Student: We have a nanobody and its target, the chemotaxis protein CheW from Gammaproteobacteria, which couples chemoreceptors to the kinase CheA. Both chains are numbered sequentially from their first residue, so these are not standard antibody numbers.
Target sequence: MDRRTYKGRQKEKKKVLRRSGKAPVLHCMLVPTEPEPLLLPTSVMAEVIDFQPPRPTEDAPPWLLGEVDWENRQVPVFSFGALINGTEVGDIPKRARIMILKSLTDSTRVPYLGLLMSDLPRPVQIEQSDLVETGDDKKSLGVFSHVRFEKENAIIPDMDRLAHLVTHATFGALPITRLDA
Starting design: QVQLQESGGGLVQAGGSLRLSCATSTHVLELYPIAWFRQAPGKEREFVAVLNLGGTNTDYANSVKNRFTISRDNAKNTVYLQMNSLKPEDTAVYYCAAVTGPRRGYRSSGYSNWGQGTQVTVSS

Computed backbone of the complex, before any changes:
Amino acid sequence: MDRRTYKGRQKEKKKVLRRSGKAPVLHCMLVPTEPEPLLLPTSVMAEVIDFQPPRPTEDAPPWLLGEVDWENRQVPVFSFGALINGTEVGDIPKRARIMILKSLTDSTRVPYLGLLMSDLPRPVQIEQSDLVETGDDKKSLGVFSHVRFEKENAIIPDMDRLAHLVTHATFGALPITRLDA
Amino acid sequence: QVQLQESGGGLVQAGGSLRLSCATSTHVLELYPIAWFRQAPGKEREFVAVLNLGGTNTDYANSVKNRFTISRDNAKNTVYLQMNSLKPEDTAVYYCAAVTGPRRGYRSSGYSNWGQGTQVTVSS
Repeated sequence: MDRRTYKGRQKEKKKVLRRSGKAPVLHCMLVPTEPEPLLLPTSVMAEVIDFQPPRPTEDAPPWLLGEVDWENRQVPVFSFGALINGTEVGDIPKRARIMILKSLTDSTRVPYLGLLMSDLPRPVQIEQSDLVETGDDKKSLGVFSHVRFEKENAIIPDMDRLAHLVTHATFGALPITRLDA
Repeated sequence: QVQLQESGGGLVQAGGSLRLSCATSTHVLELYPIAWFRQAPGKEREFVAVLNLGGTNTDYANSVKNRFTISRDNAKNTVYLQMNSLKPEDTAVYYCAAVTGPRRGYRSSGYSNWGQGTQVTVSS
């Protein structure tokens, strides 16, 4: 009785290549704002500071709160919720903070933005494959997309659009004279 | 300098319609919500309607709900107030304004520099 065991090809298991443990992981901040938290790359954050009342600008849009002093700069502070929902900025939450963001454009006029937060942001690490786009992302002012990861809903903001709006409102919007008041 | 220019007023019989226009200077619709106000003779200026910055949220005074519609045309930098089923009580000068300030809401007392407005007269 001749044994003719013939080894089949088993290359499938050898194709499990040594992948490094460096699958793409996004280092982000979950930023407490209205209507949903924002999801931002940690790299766009310069600093989180305690809330200090911004100095208002006459005739500013409702979503632009004014300027704060930071690192010898005057940084414009805005409310994402007021911008998106068109609502008034309500009472400032007791645990409010300001996130200083780096402008992603090459604009030298507004190199930093202040984002009003209702509380401290939370660092998260996200594999991009776990990030699921949700909602119908029509061209919405200041929103790049709505997303879900794990059981969290969040908004990825359009940072270039937000920087543009803040710059325009700060420097180019409405010089109102009172000559005929 | 911001310019808001109202137009489209006129004389109309009760039950009729008019469309008002608020022409804005460049970038105003990009930055500001736009509201309509009106002032009847001998009365305070009152809120009529508002269109928020993204153009998705509107609000109306109770006296005009379901009769008036606010809208915009971004290509023309213009906000419209479509007024249907007009009544003599709608007779007023109508004004548009850019909404300012974080806590102003829709109160006329927080605004200055009103233009000439556009007269709407509804005959009985």
How does the starting design sit, and how far can we trust the picture?

Tutor: Nothing here has been measured: the structures and the effects of every substitution are computed. In the starting model, all three CDRs touch the target. From CDR1, binder L31 packs on target L165, H168 and A169, while its backbone hydrogen-bonds to W63. Binder Y32 hydrogen-bonds to the backbone of target D59 and packs on P61, and binder P33 packs on P62. From CDR2, binder N52 packs on target G86 and L53 on W63 and L141. In CDR3, binder G101 pairs backbone to backbone with target A60, P102 packs on L65 and V89, and R103 forms a salt bridge with D91. The surface is largely greasy, with exposed backbone and a few charges.

Student: The first variant makes two changes: Y to W at position 32 in CDR1, and A to S at position 98 in CDR3. What happens?

Tutor: Predicted affinity decreases sharply, and the working design stays as it is. The model cannot place this variant with confidence, so there are no new contacts to read. Before the change, Y32 holds the backbone of target D59 and packs on P61, while A98 has no steady contact. Losing Y32's role is a plausible cause, but the pair cannot be separated here.

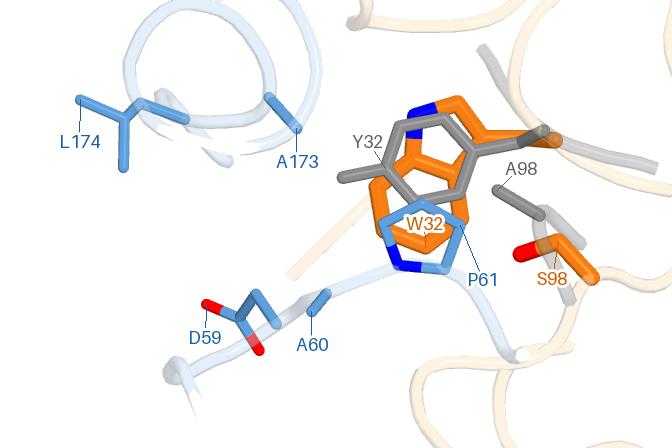
Y32W and A98S in close-up, old side chains gray, new ones orange, and target residues D59, A60, P61, A173 and L174 blue. Throughout, dashed lines are the polar contacts of just the one model drawn; the text goes by what most predictions agree on, which may be fewer bonds.

Student: Next is V to I at position 99, in CDR3. Does one more carbon matter?

Tutor: Predicted binding is essentially unchanged, and V99 is kept. Both side chains only graze target P61 and P62. The two are similar in size and equally greasy, which probably explains the tie.

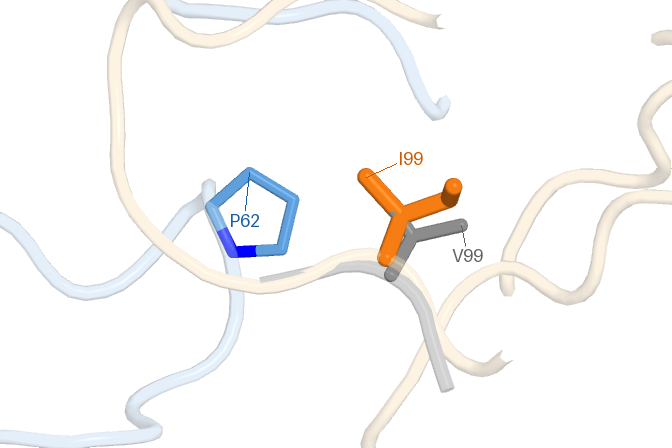
V99I in close-up, with target residue P62.

Student: What about Y to V at position 32, this time alone?

Tutor: This variant is much less likely to bind, by the model, so Y32 remains. Again no trustworthy pose emerges. Valine is smaller and its side chain cannot hydrogen-bond, so it cannot replace tyrosine's bond to the backbone of target D59. That is a likely reason, and here no second substitution clouds it.

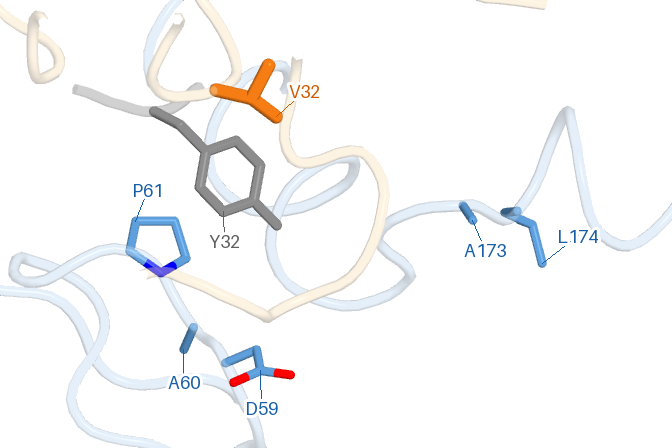
Y32V in close-up, with target residues D59, A60, P61, A173 and L174.

Student: Back to position 98, now A to P.

Tutor: It outperforms the working design in silico, by a clear margin, and P98 is carried forward. The alanine has no steady contact; the proline packs on target I176. Nearby, binder P102 now also packs on target P56. The added greasy contact probably helps.

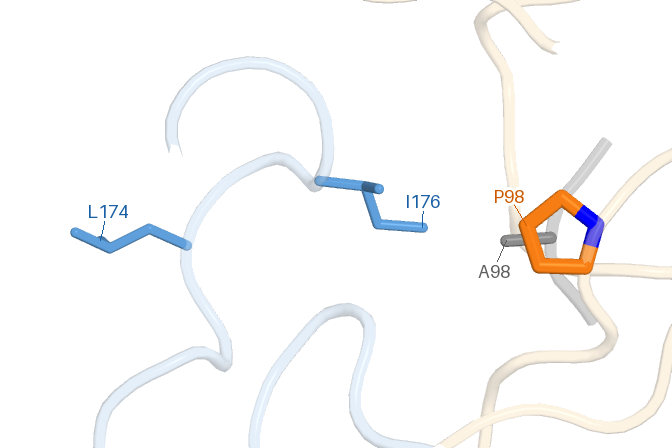
A98P in close-up, with target residues L174 and I176.

Student: Then two tyrosines lose their hydroxyls together: Y to F at position 32 and Y to F at position 106 in CDR3.

Tutor: The pair is predicted to diminish binding severely, and neither substitution is kept. F32 still packs on target A60, P61 and I176, as Y32 does in the working design, but the hydrogen bond to the D59 backbone is gone. F106 loses a marginal touch on target E88. The whole pose also shifts, costing L31 its packing on target L165 and P102 its packing on P56. The missing hydroxyl at 32 is a reasonable suspect, though Y106F may contribute.

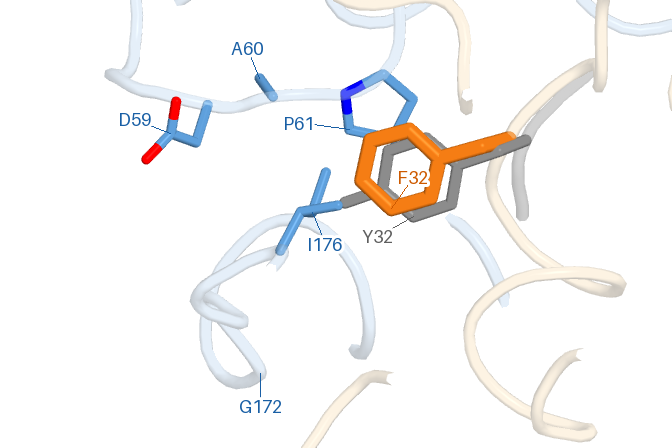
Y32F in close-up, with target residues D59, A60, P61, G172 and I176.

Student: Another pair: Y to H at position 32 and P to E at position 102, in CDR3.

Tutor: It underperforms the working design in silico by a wide margin, so both residues revert. H32 keeps its packing on target P61 and I176 but loses A60 and the hydrogen bond to D59. P102 packs on target P56 and L65; E102 merely grazes E88, another acid. New hydrogen bonds from binder V2 and N57 do not compensate, and binder E30 loses its salt bridge with target R161. A charge replacing a greasy contact probably hurts, but the two changes cannot be told apart.

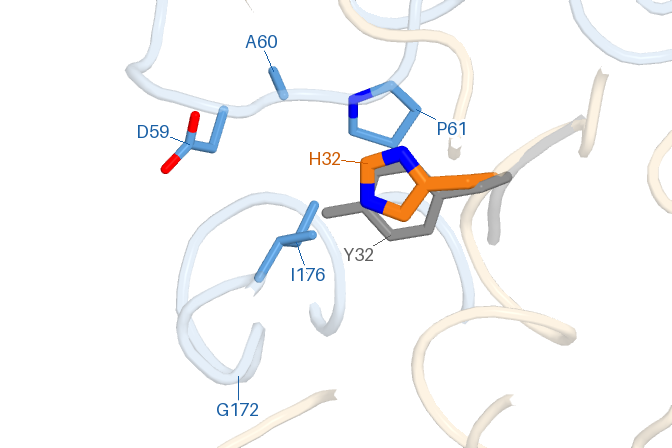
Y32H in close-up, with target residues D59, A60, P61, G172 and I176.

Student: Now P to Y at position 33, in CDR1.

Tutor: Predicted affinity drops steeply, and P33 stays. The proline packs on target P62, whereas the tyrosine variant yields no reliable pose. Tyrosine is much bulkier, so it may not fit in proline's place, but without a pose that remains a guess.

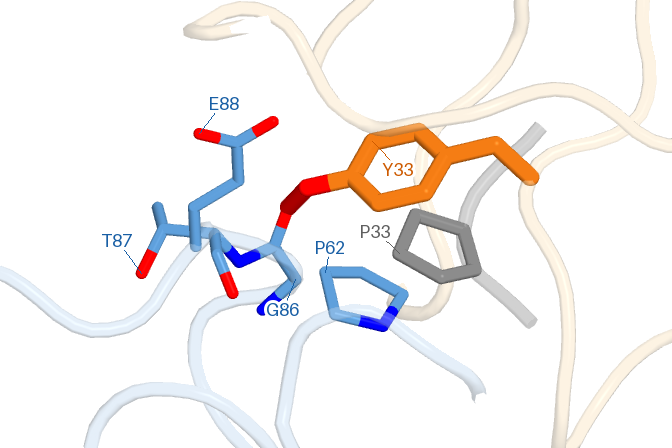
P33Y in close-up, with target residues P62, G86, T87 and E88.

Student: Two loops change at once here: N to V at position 52 in CDR2, and G to L at position 101 in CDR3.

Tutor: By the model, this variant is far less likely to bind, and the working design is unchanged. N52 packs on target N85, and G101 shares a backbone-to-backbone hydrogen bond with A60. With both replaced, the predicted pose is too uncertain to interpret. Leucine's bulk in place of glycine could be at fault, as could the loss of a polar side chain at 52.

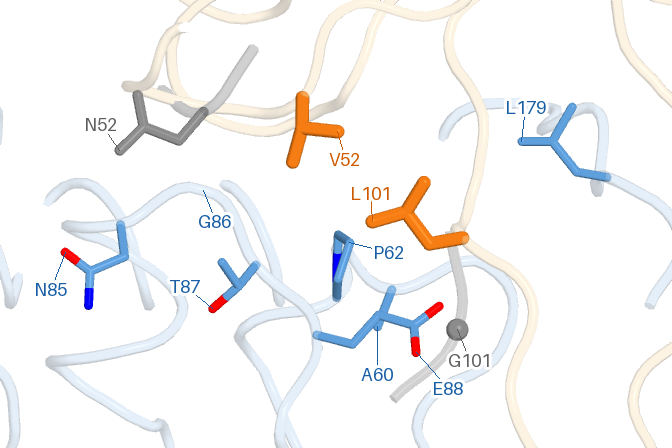
N52V and G101L in close-up, with target residues A60, P62, N85, G86, T87, E88 and L179.

Student: At position 103 in CDR3, R becomes G. That removes a charged side chain entirely.

Tutor: It is predicted to boost binding clearly, and G103 joins P98 in the working design. The arginine's salt bridge with target D91 and its hydrogen bond to the backbone of G90 disappear. In exchange, the backbone of G103 bonds with the backbones of target P62 and V89. Glycine's small size may let the two chains come close enough for this.

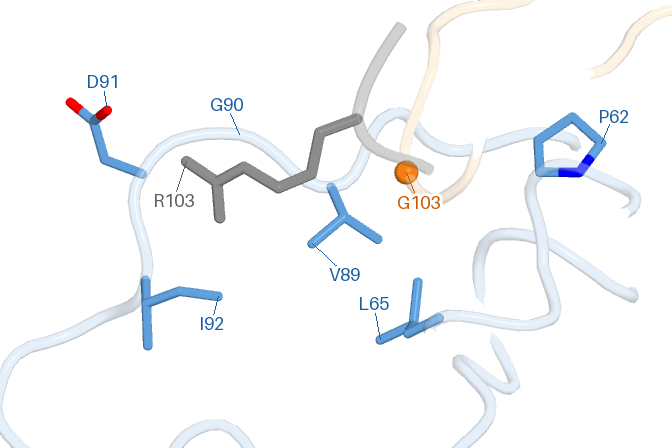
R103G in close-up, with target residues P62, L65, V89, G90, D91 and I92.

Student: The neighbouring arginine is next: R to Y at position 104.

Tutor: Predicted binding falls dramatically, so R104 is retained. It touches target P62 and E88 only lightly, and Y104 just grazes E88. Yet the pose moves: binder N57 loses its hydrogen bond to target N85, and P102 no longer packs on P56 or L65. One possible reason is the loss of a positive charge near the acidic E88.

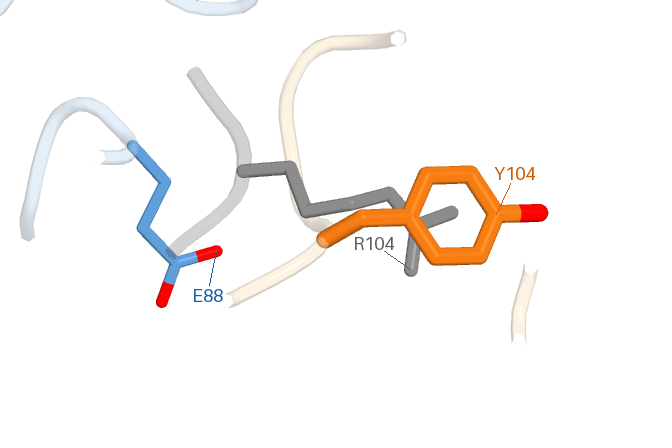
R104Y in close-up, with target residue E88.

Student: How does L to D at position 31 fare, in CDR1?

Tutor: Very poorly, with a large predicted loss of affinity; L31 is kept. The leucine packs on target L165, H168 and A169, and its backbone bonds to W63. With aspartate, the model finds no dependable pose. A charged side chain is a poor substitute for a greasy one on such a surface, which likely explains the result.

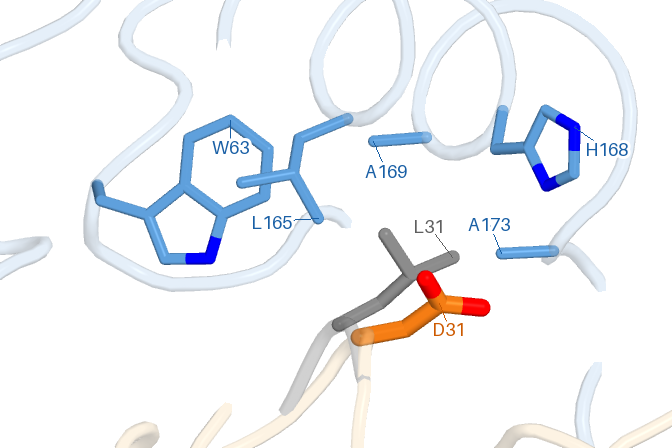
L31D in close-up, the variant laid onto the earlier design's pose, with target residues W63, L165, H168, A169 and A173.

Student: And G to I at position 110, late in CDR3?

Tutor: The variant underperforms in silico, plainly though not drastically, and G110 remains. G110 itself has only a slight contact with target D59, which the isoleucine loses. The larger cost is elsewhere: both backbone bonds from G103, to target P62 and V89, vanish. N52 gains a hydrogen bond to the backbone of target N85, without rescuing the prediction. The added bulk may disturb the loop.

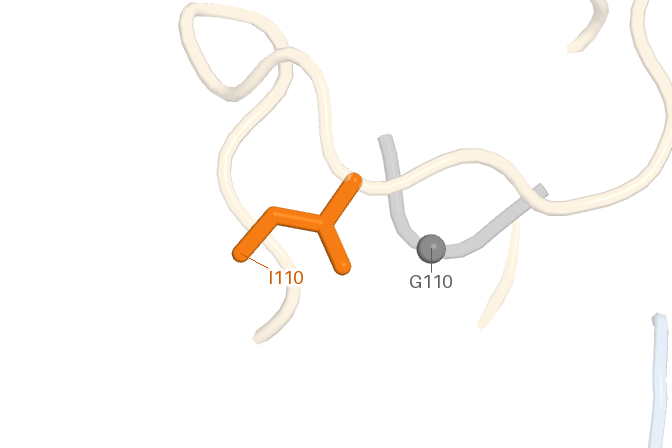
G110I in close-up, the old binder laid onto the new pose, with no target residue near enough to be drawn.

Student: Two CDR3 tyrosines change together: Y to L at position 106 and Y to S at position 111.

Tutor: Predicted affinity increases clearly, and both substitutions enter the working design. The contacts do not explain why. Y106 packs on target P62 and G86 and hydrogen-bonds to the backbone of A82; L106 keeps only the packing on G86. Y111 packs on target I176 and bonds to its backbone, while S111 has no steady contact. Neither change can claim the credit alone.

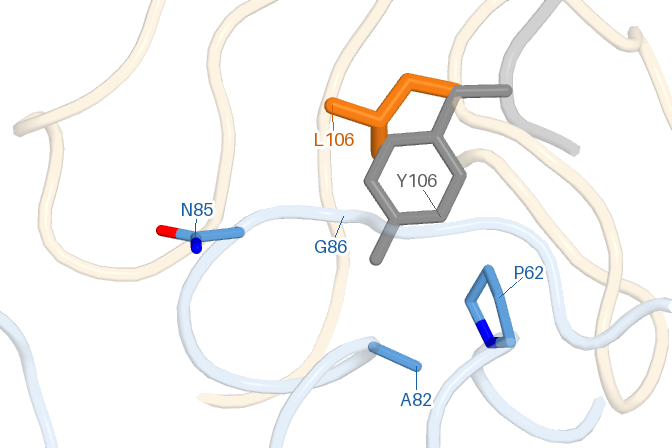
Y106L in close-up, with target residues P62, A82, N85 and G86.

Student: Position 101 again, now G to S by itself.

Tutor: This one is predicted to weaken binding greatly, so G101 stays. Locally it looks harmless: S101 keeps the backbone pairing with target A60 and adds a hydrogen bond to the backbone of P61. Elsewhere, though, N52 loses its hydrogen bonds to the backbones of target L83 and I84, and P102 its packing on P56. Even a small side chain may be too much here.

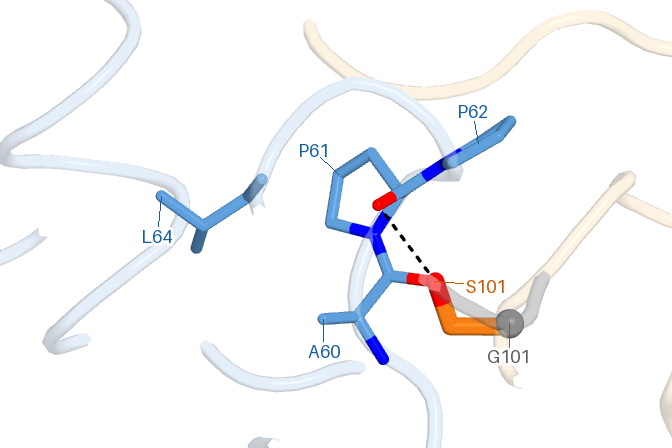
G101S in close-up, with target residues A60, P61, P62 and L64.

Student: Position 104 returns too, with R to E.

Tutor: The model expects far weaker binding, and the arginine is kept. Its light touches on target P62 and E88 are lost, along with the G103 backbone bonds to P62 and V89. Binder E30 regains a salt bridge with target R161, to no avail. Reversing the charge near E88 probably causes repulsion.

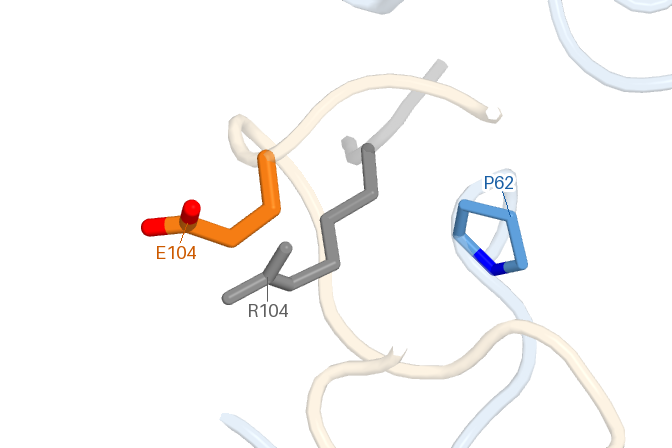
R104E in close-up, with target residue P62.

Student: What if G at position 101 becomes I?

Tutor: Predicted affinity again decreases heavily, and the glycine remains. I101 preserves the backbone bond to target A60, but N52 loses its bond to L83, P102 its packing on P56, and G103 its bond to P62. Side-chain bulk is the likely problem, as it may be with serine.

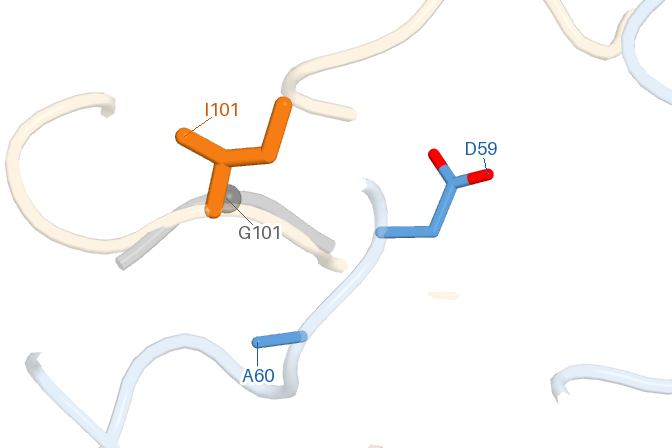
G101I in close-up, with target residues D59 and A60.

Student: N to T at position 113, at the end of CDR3?

Tutor: It is much less likely to bind, by the model, so N113 is retained. The backbone of N113 hydrogen-bonds to target R178; T113 only brushes that residue. N52 also loses its bonds to target L83 and I84, and V99 its packing on P62. Since the lost bond at 113 comes from the backbone, the side chain's effect seems indirect.

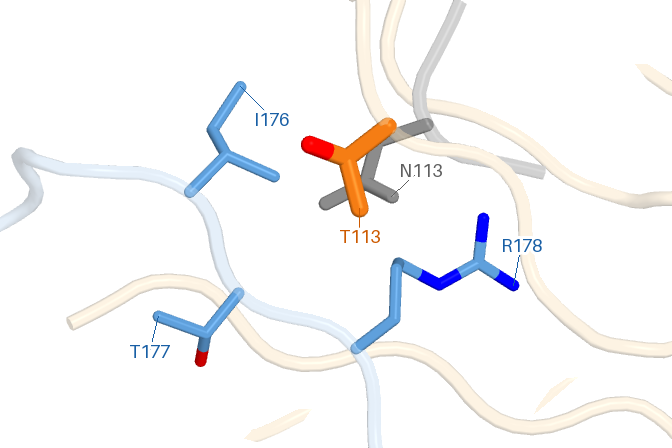
N113T in close-up, with target residues I176, T177 and R178.

Student: One more pair: R to L at position 104, and L to Y at position 106, restoring the original tyrosine there.

Tutor: The combination is predicted to diminish binding severely, and neither change is adopted. L104 has no steady contact, and Y106 packs on target T87 instead of G86. The G103 backbone bonds to target P62 and V89 disappear, as does N52's bond to L83. Loss of the positive charge at 104 fits the other results there, but the pair is not separated.

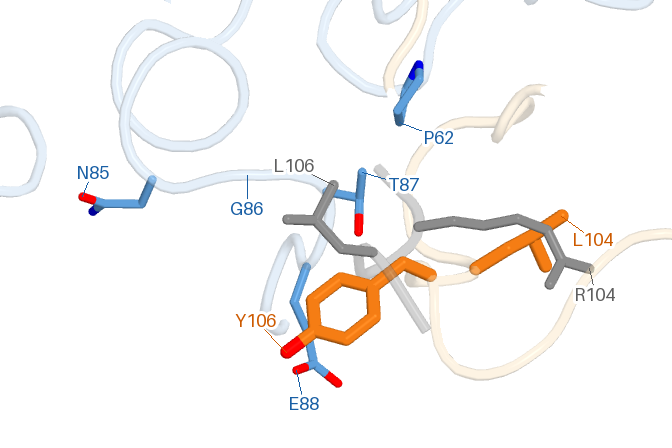
L106Y and R104L in close-up, with target residues P62, N85, G86, T87 and E88.

Student: So which design comes out on top?

Tutor: The one carrying A98P, R103G, Y106L and Y111S, predicted to bind far better than the starting design.
Final design: QVQLQESGGGLVQAGGSLRLSCATSTHVLELYPIAWFRQAPGKEREFVAVLNLGGTNTDYANSVKNRFTISRDNAKNTVYLQMNSLKPEDTAVYYCAPVTGPGRGLRSSGSSNWGQGTQVTVSS

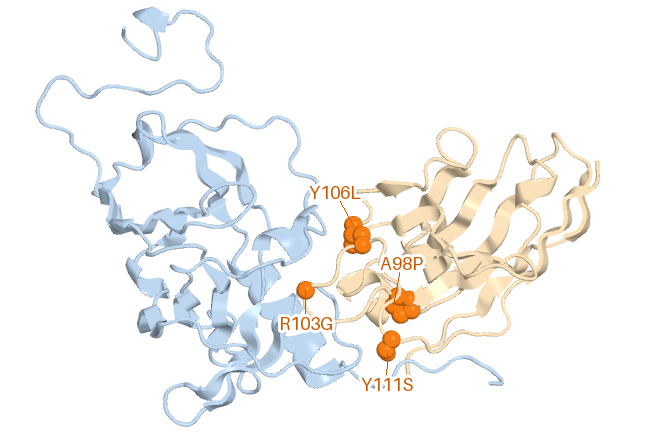
The whole final complex, target pale blue and binder pale orange, with the side chains that differ from the start as orange spheres.

Student: What does this target want from a binder, then?

Tutor: The predictions favor a greasy CDR1 with one key polar group. Keep tyrosine at 32: W, V, F and H all do far worse, although only V is tested alone. F keeps the packing yet loses the bond to target D59, which hints that the hydroxyl matters. Keep leucine at 31, against target L165, H168 and A169, and avoid aspartate there. Keep proline at 33 rather than tyrosine.

In CDR3, the predictions favor glycine at 101, where serine and isoleucine each fail alone, and glycine at 103, whose backbone reaches target P62 and V89. Glycine at 110 also beats isoleucine. Proline at 98 adds packing on target I176, while valine and isoleucine are interchangeable at 99. Arginine at 104 is worth keeping despite its light contacts: tyrosine and glutamate fail alone, and leucine fails in a pair. Asparagine at 113 is preferred to threonine.

Other lessons are looser. Leucine at 106 with serine at 111 helps as a pair, for reasons the contacts do not show. N52 and P102 make useful-looking contacts, but each is changed only alongside another residue. Above all, avoid bulk at the CDR3 glycines and acids on greasy contacts, and don't judge a substitution by its local contacts alone.